Student: Our target is ribonuclease III from Bdelloidea, possibly just one domain of it, with this sequence: MNRAELLRRFQVTCGYTFKNIRLLEEALTHDSNRVNDNSLPTYQRLEFLGDSVLNLVVSEYLFHNYPGADEGELSKKREKLTDSTKQAQIAEKLKLKDHIVFGQGVQRDIYAGHHDFVESIIGAVYIDSGMDESKKLIRRLWELTDSYTPNNAGGYCVIS

The starting design is a 70-residue minibinder: SLRRALRRLRYALLKELRAIKFTEYQVEKVISVVYKTGDRLGQDPDISVREAMRRVAAKAKAKIEKIKAQ

Predicted complex (target, then binder):
Amino acid sequence: MNRAELLRRFQVTCGYTFKNIRLLEEALTHDSNRVNDNSLPTYQRLEFLGDSVLNLVVSEYLFHNYPGADEGELSKKREKLTDSTKQAQIAEKLKLKDHIVFGQGVQRDIYAGHHDFVESIIGAVYIDSGMDESKKLIRRLWELTDSYTPNNAGGYCVIS
Amino acid sequence: SLRRALRRLRYALLKELRAIKFTEYQVEKVISVVYKTGDRLGQDPDISVREAMRRVAAKAKAKIEKIKAQ
């Protein structure tokens, strides 16, 4: 299967179609490819950005949906939603094992870092289309559900 | 957080191992030890990030020395 077809299938799987496909290519490129091309964009800068985007989106979700929780409780909930166990589940939903491009000598079957690429994808969507599309992606992948609506006065969850 | 500490260790190890001419296969074997050990330790609610990172670093160092001896 050629690379263009793999990228098309990935976009279907994640539910987002990139305007600039080179962002998706960068997000899926392991840094082992830099051995032969030191200037090649690889996933880590997008991972760095995506980490912040993910934490912001999850924090915002928790703030609105748990108005009675204090900061410590919110922090514990956020940690559970963003830890490596959760992100490994998301990586499996995205079938990231099938889409990451490794450099020579790195083998897919022993690689243990697939979950890092969840954040690089989030970073790529953010650069391509901004926060609203990033929120849609994250809410879809994490299956986040709100118990409030945006047109409620005050903007917080109302639990009757 | 443990996850961010592991990411920083990964970055430092990648730079150092490539500088001493480990093959990409050897680099990946060390990084896999970091992630597998870190994920296992992250399941323990009582371990501190500092203690977890000490153990991860020790395992990575042991793996590096094993590879050098080959």

How does it sit on the target?

Tutor: All the structures and binding effects here, however plausible, are computed rather than measured. The binder uses two helices. Helix 1 faces an acidic patch, where its Arg3 forms salt bridges with the target's Asp51 and Glu119, its Arg4 with Asp51, its Arg7 with Glu47, Asp51 and Glu119, its Arg10 with Glu47 and Asp116, and its Arg18 with Asp31.

On helix 2, the binder's Glu24, Tyr25, Glu28 and Tyr35 lie along a target loop that includes Val106, Ile110 and Ala112. Farther along, its Asp39 and Gln43 hydrogen-bond to the target's Ser84 and Thr85, respectively. This design is our first incumbent, the best so far, against which a variant is judged.

Student: What does Glu24→Met do on helix 2?

Tutor: It is predicted to be about neutral, so the incumbent stays. Methionine still rests against the target's Ser32 and Val35 but leaves Val106. Elsewhere, binder Tyr25 meets target Gly105 and binder Glu28 hydrogen-bonds to target His30, while binder Arg18 loses its salt bridge to Asp31. Apparently position 24 can do its packing without a negative charge.

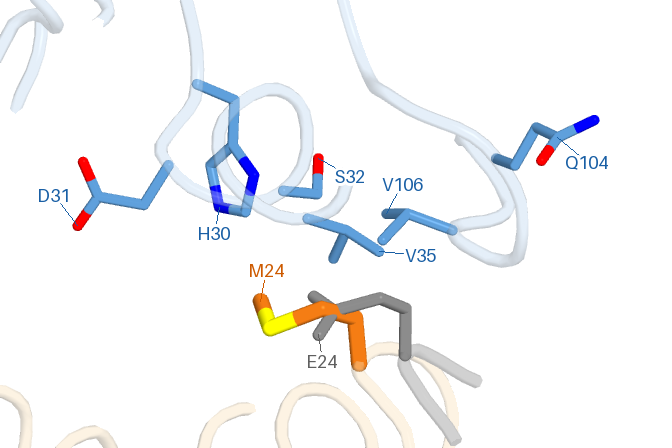
Glu24→Met, with the old side chain gray, the new one orange, and target residues including Ser32, Val35 and Val106 blue. These views use one predicted model apiece and draw its polar contacts as dashes; the discussion ignores those that don't recur across predictions.

Student: And Gln43→Val, farther along that helix?

Tutor: That variant ranks far worse. Glutamine hydrogen-bonds to the target's Thr85, whereas with valine the binder has no reliable placement. Valine's side chain cannot make that bond, and its branching near the backbone suits helices poorly. Either could contribute.

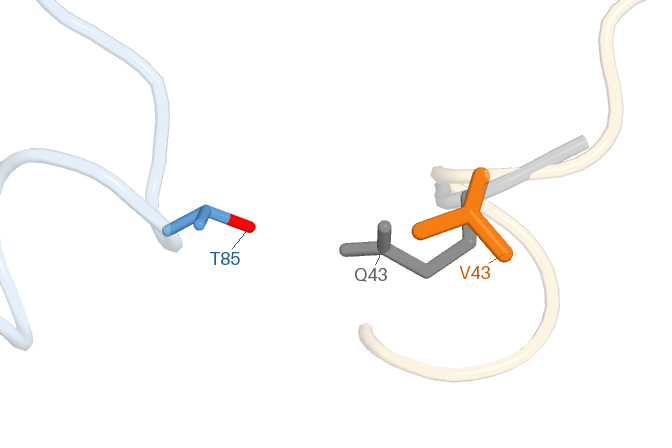
Gln43→Val laid onto the earlier design's pose, beside target Thr85.

Student: On helix 1, how does Arg7→Thr fare?

Tutor: It is expected to hurt greatly. Arginine lies against the target's Glu47 and pairs its charge with Glu47, Asp51 and Glu119. Threonine is short and uncharged, so it probably cannot serve that cluster of acids, and no convincing complex emerges.

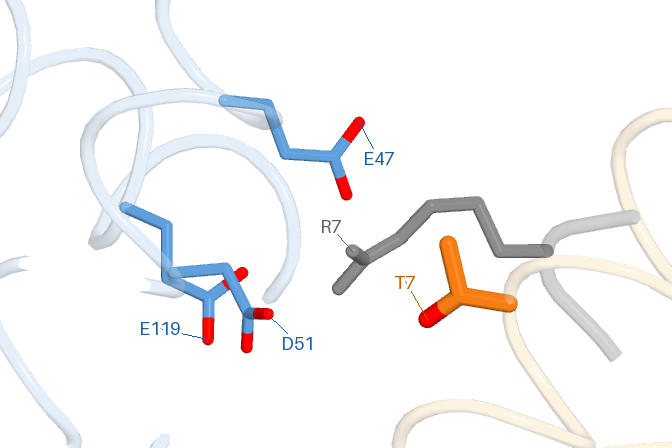
Arg7→Thr with target Glu47, Asp51 and Glu119.

Student: What about a larger residue there, Arg7→Tyr?

Tutor: It too comes out far behind in the prediction, with the binding arrangement left uncertain. Tyrosine offers bulk and a hydroxyl but no positive charge for the carboxylates that arginine engages. Size alone seems insufficient.

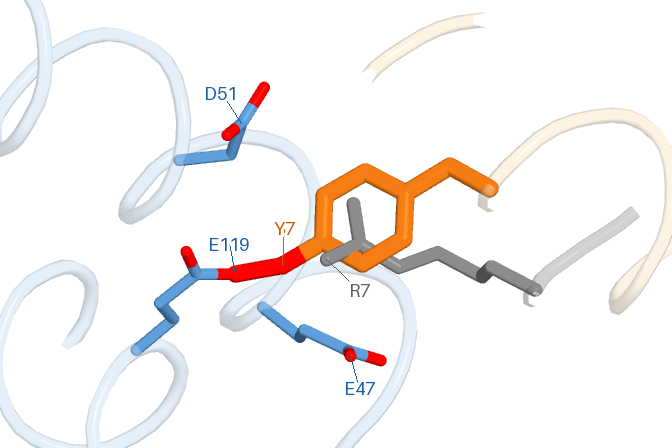
Arg7→Tyr beside the target's Glu47, Asp51 and Glu119.

Student: What happens with Arg18→Thr?

Tutor: It is expected to reduce affinity sharply. Threonine cannot replace arginine's salt bridge to target Asp31, and the variant finds no dependable pose. Yet Glu24→Met loses that bridge at no evident cost, so it may not be the whole explanation. Threonine's weaker preference for helices could also matter.

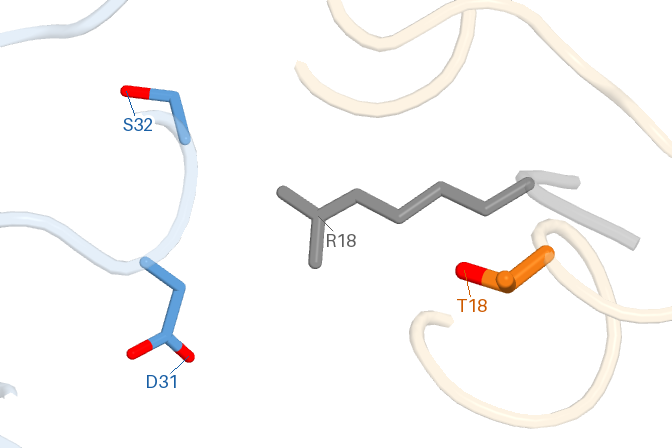
Arg18→Thr near target Asp31 and Ser32.

Student: How about Ser1→Arg, at the binder's N-terminus?

Tutor: It ranks worse. Serine, just ahead of helix 1, only grazes the target's Glu79. An arginine near a glutamate might look attractive, but the binder's placement becomes uncertain, and the contacts do not show why.

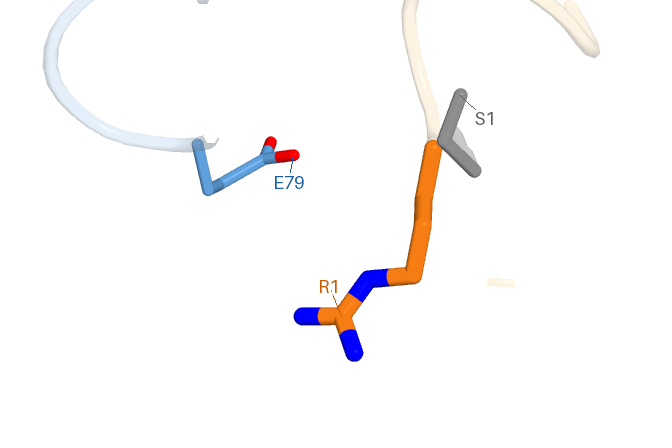
Ser1→Arg with target Glu79.

Student: What is the effect of Lys36→Arg on helix 2?

Tutor: It comes out about level in the prediction and is not kept. Lysine has no lasting contact with the target, while arginine hydrogen-bonds to the backbone of target Ile110 and leans on Ala112. Added contacts need not improve a design, perhaps because immobilizing a flexible, well-hydrated side chain has its own cost.

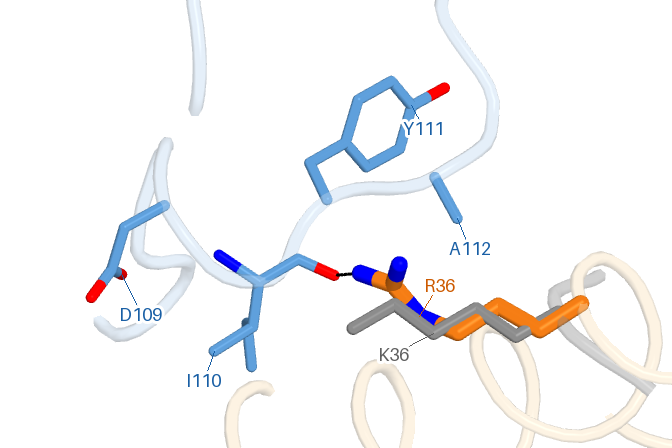
Lys36→Arg alongside target Asp109, Ile110, Tyr111 and Ala112.

Student: Back at the N-terminus, what does Ser1→Asn do?

Tutor: This mutation is predicted to be neutral. Asparagine brushes the target's Glu79 much as serine does, so a modest polar side chain seems tolerated without adding anything. The starting design remains the incumbent.

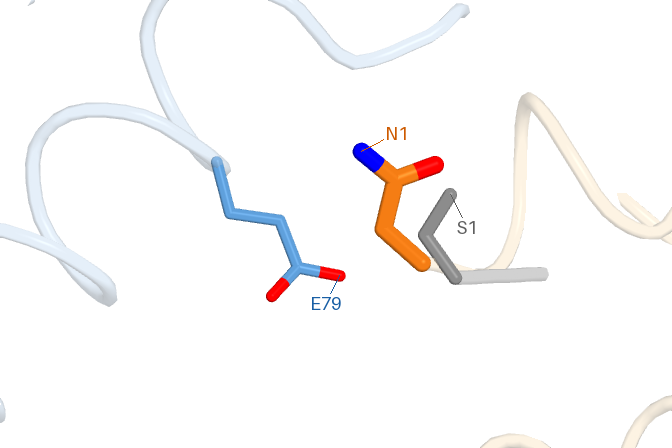
Ser1→Asn next to target Glu79.

Student: And Arg10→Met in helix 1?

Tutor: It is predicted to be strongly deleterious. Arginine hydrogen-bonds to the target's Tyr43 and forms salt bridges with Glu47 and Asp116, whereas the methionine variant cannot be placed with confidence. Methionine keeps much of the length, which suggests that the charged, hydrogen-bonding tip is what matters.

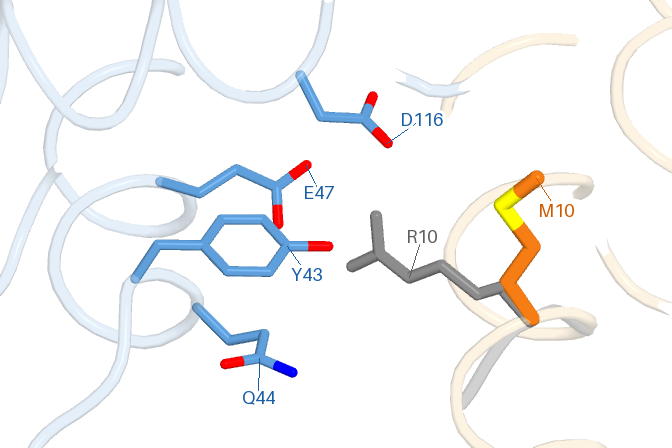
Arg10→Met laid onto the earlier design's pose, with target Tyr43, Gln44, Glu47 and Asp116.

Student: How does Arg3→Lys compare?

Tutor: It comes out far ahead in the prediction and becomes the incumbent. Lysine preserves the salt bridges to target Asp51 and Glu119. In place of arginine's packing against Asp83 and hydrogen bond to Gln87, it bonds to the backbone of target Thr82. Nearby, binder Arg7 gives up Asp51 and now pairs with the target's Glu47, Asp116 and Glu119. A plausible reading is that lysine's compact ammonium group fits this spot better than a broad guanidinium while supplying the same charge.

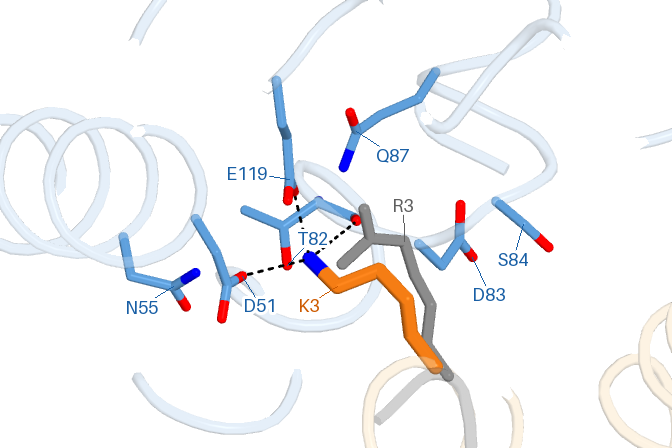
Arg3→Lys among target residues including Asp51, Thr82, Asp83, Gln87 and Glu119.

Student: With Lys3 carried forward, what does Arg7→Ala do?

Tutor: A large loss of affinity is expected. A methyl group can reproduce neither arginine's reach along target Glu47 nor its salt bridges, and the binder has no well-defined position. Alanine favors helices, so the missing interactions are a likelier cause than a disturbed helix.

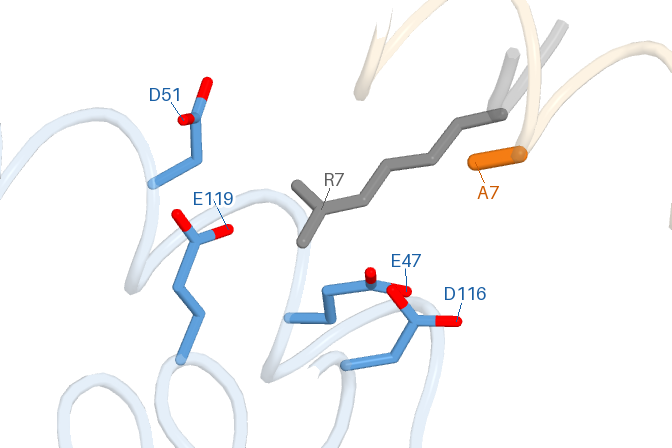
Arg7→Ala with target Glu47, Asp51, Asp116 and Glu119.

Student: And a polar replacement, Arg7→Asn?

Tutor: That ranks far worse than the incumbent as well, without a trustworthy pose. Asparagine can donate hydrogen bonds, but it presumably lacks the reach and charge that let arginine engage the target's Glu47, Asp116 and Glu119 together.

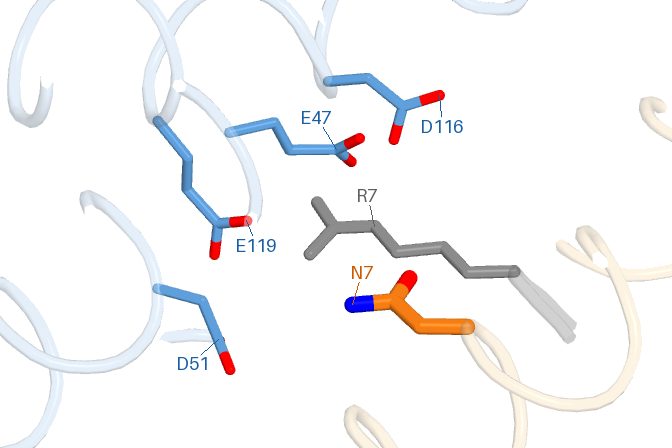
Arg7→Asn near the target's Glu47, Asp51, Asp116 and Glu119.

Student: Farther along helix 1, what about Leu14→Asn?

Tutor: It is expected to hurt badly. Both leucine and asparagine only skim the target's Asp31, so the contact changes lie elsewhere. Binder Arg7 regains target Asp51, and binder Tyr11 settles against target Gln44 and hydrogen-bonds to Glu47. Meanwhile, binder Arg10 loses its hydrogen bond to target Tyr43, and binder Glu24 leaves target Val35. The binder may be seated less favorably, though these exchanges do not clearly explain so large a drop.

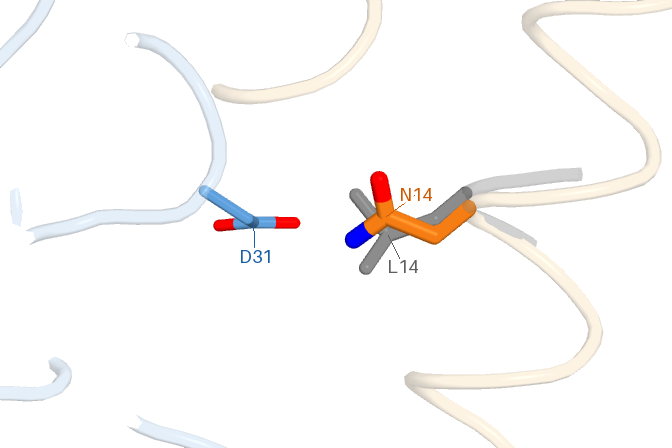
Leu14→Asn beside target Asp31.

Student: What comes of Arg7→Glu?

Tutor: The prediction puts it far behind. Where arginine forms salt bridges with the target's Glu47, Asp116 and Glu119, glutamate would add another negative charge, and no credible complex results. Repulsion may contribute, but since the uncharged replacements also fare badly, losing arginine seems enough.

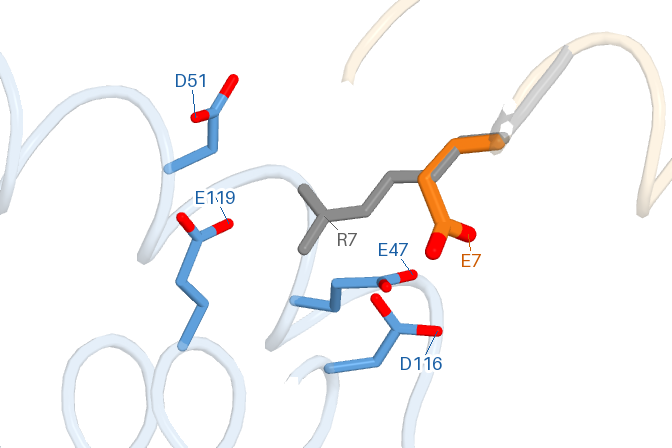
Arg7→Glu laid onto the earlier design's pose, with target Glu47, Asp51, Asp116 and Glu119.

Student: On helix 2, how does Glu24→Asp do?

Tutor: It is predicted to be highly deleterious. The incumbent's glutamate lies against target Ser32 and Val35, while the aspartate variant has no settled placement. Compare methionine, which drops the charge but keeps that packing and is neutral in the starting design. Length appears to count more than charge here, and aspartate's poorer helix propensity may add to the cost.

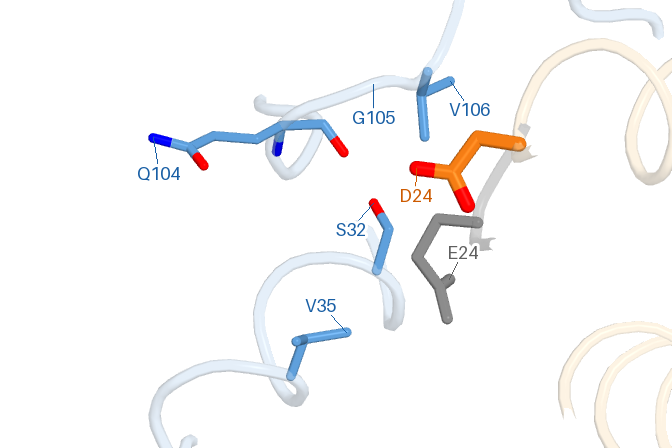
Glu24→Asp with target residues including Ser32, Val35 and Val106.

Student: What about Leu14→Ser?

Tutor: It ranks better, so Ser14 joins Lys3 in the incumbent. Leucine's glancing contact with target Asp31 disappears, and serine makes no consistent contact of its own, so the contacts do not explain the gain. Polarity alone cannot be the reason, given the result for asparagine. Perhaps serine's smaller size lets the helix sit more comfortably.

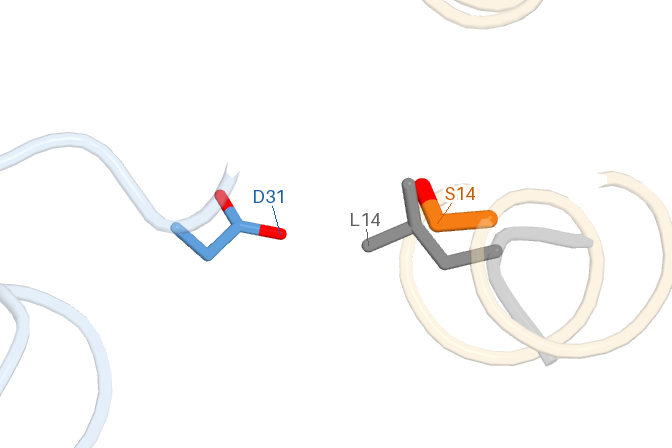
Leu14→Ser near target Asp31.

Student: In that background, what does Arg10→Asn do?

Tutor: It is expected to reduce affinity greatly. Arginine's hydrogen bond to target Tyr43 and salt bridges to Glu47 and Asp116 vanish, and asparagine finds no regular partner. Binder Tyr11 gains packing against target Gln44, evidently without compensating. Together with the methionine result, this suggests that position 10 needs both reach and positive charge.

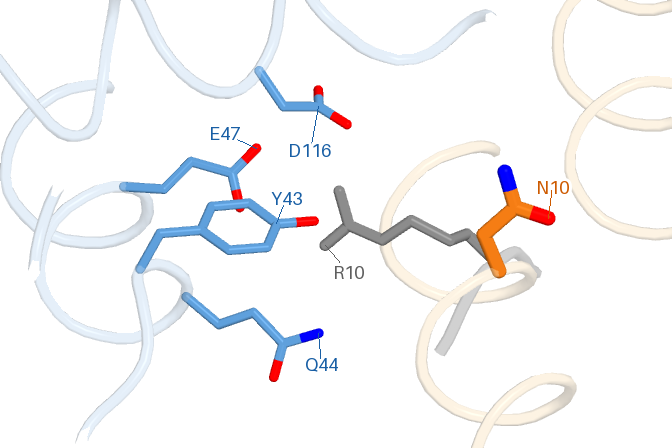
Arg10→Asn with target Tyr43, Gln44, Glu47 and Asp116.

Student: And Tyr35→Arg on helix 2?

Tutor: That variant ranks far worse. Tyrosine rests on the target's Ala112, Gly113 and His115 and hydrogen-bonds to Asp116. Arginine makes a salt bridge to Asp116 but retains packing only with Gly113. Helix 1 changes too: binder Lys3 loses the backbone of target Thr82, binder Arg7 trades its bridges to target Glu47 and Asp116 for Asp51, and both Arg4 and Arg7 press against Asp51. The aromatic ring probably suits this surface better, and the new arginine may compete with Arg7 for Asp116.

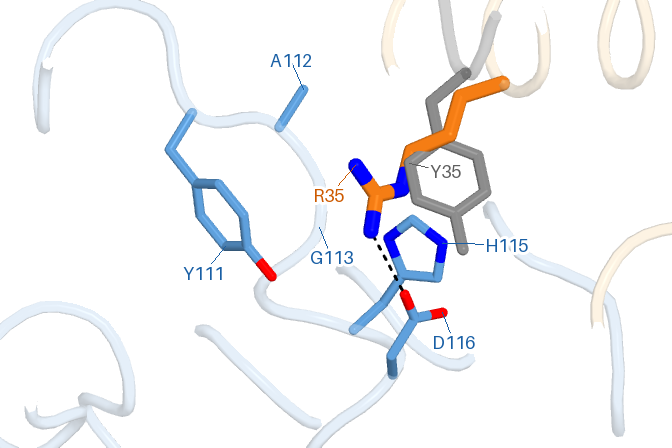
Tyr35→Arg among target Tyr111, Ala112, Gly113, His115 and Asp116.

Student: Which design is best overall?

Tutor: The one carrying Arg3→Lys/Leu14→Ser, which ranks far better than the start and has a confidently predicted interface. Its sequence is: SLKRALRRLRYALSKELRAIKFTEYQVEKVISVVYKTGDRLGQDPDISVREAMRRVAAKAKAKIEKIKAQ

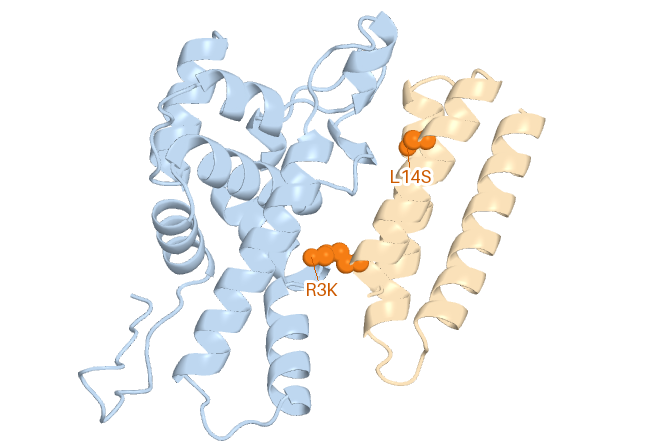
The whole final complex, with the target pale blue, the binder pale orange, and the changed side chains, Lys3 and Ser14, as orange spheres.

Student: So what does this target want from a binder?

Tutor: The predictions favor long, positive side chains on helix 1 facing the target's Glu47, Asp51, Asp116 and Glu119: lysine at binder position 3 and arginine at 7 and 10. They also favor keeping Arg18 opposite target Asp31, and a small serine at 14. Binder Arg4 pairs with target Asp51, but no variant tests it.

On helix 2, they favor tyrosine at 35 and a side chain at 24 long enough to reach target Ser32 and Val35, whether glutamate or methionine. Glutamine is preferred over valine at 43, although its hydrogen bond is absent from the final interface. Binder Tyr25, Glu28 and Ser32 also meet the target's loop but are untested.

They argue against removing the positive charge at binder positions 7, 10 or 18, shortening 24 to aspartate, or putting asparagine at 14. Extra arginine is no general remedy, even on this acidic site: it is predicted to be neutral at 36 and deleterious at 1 and 35.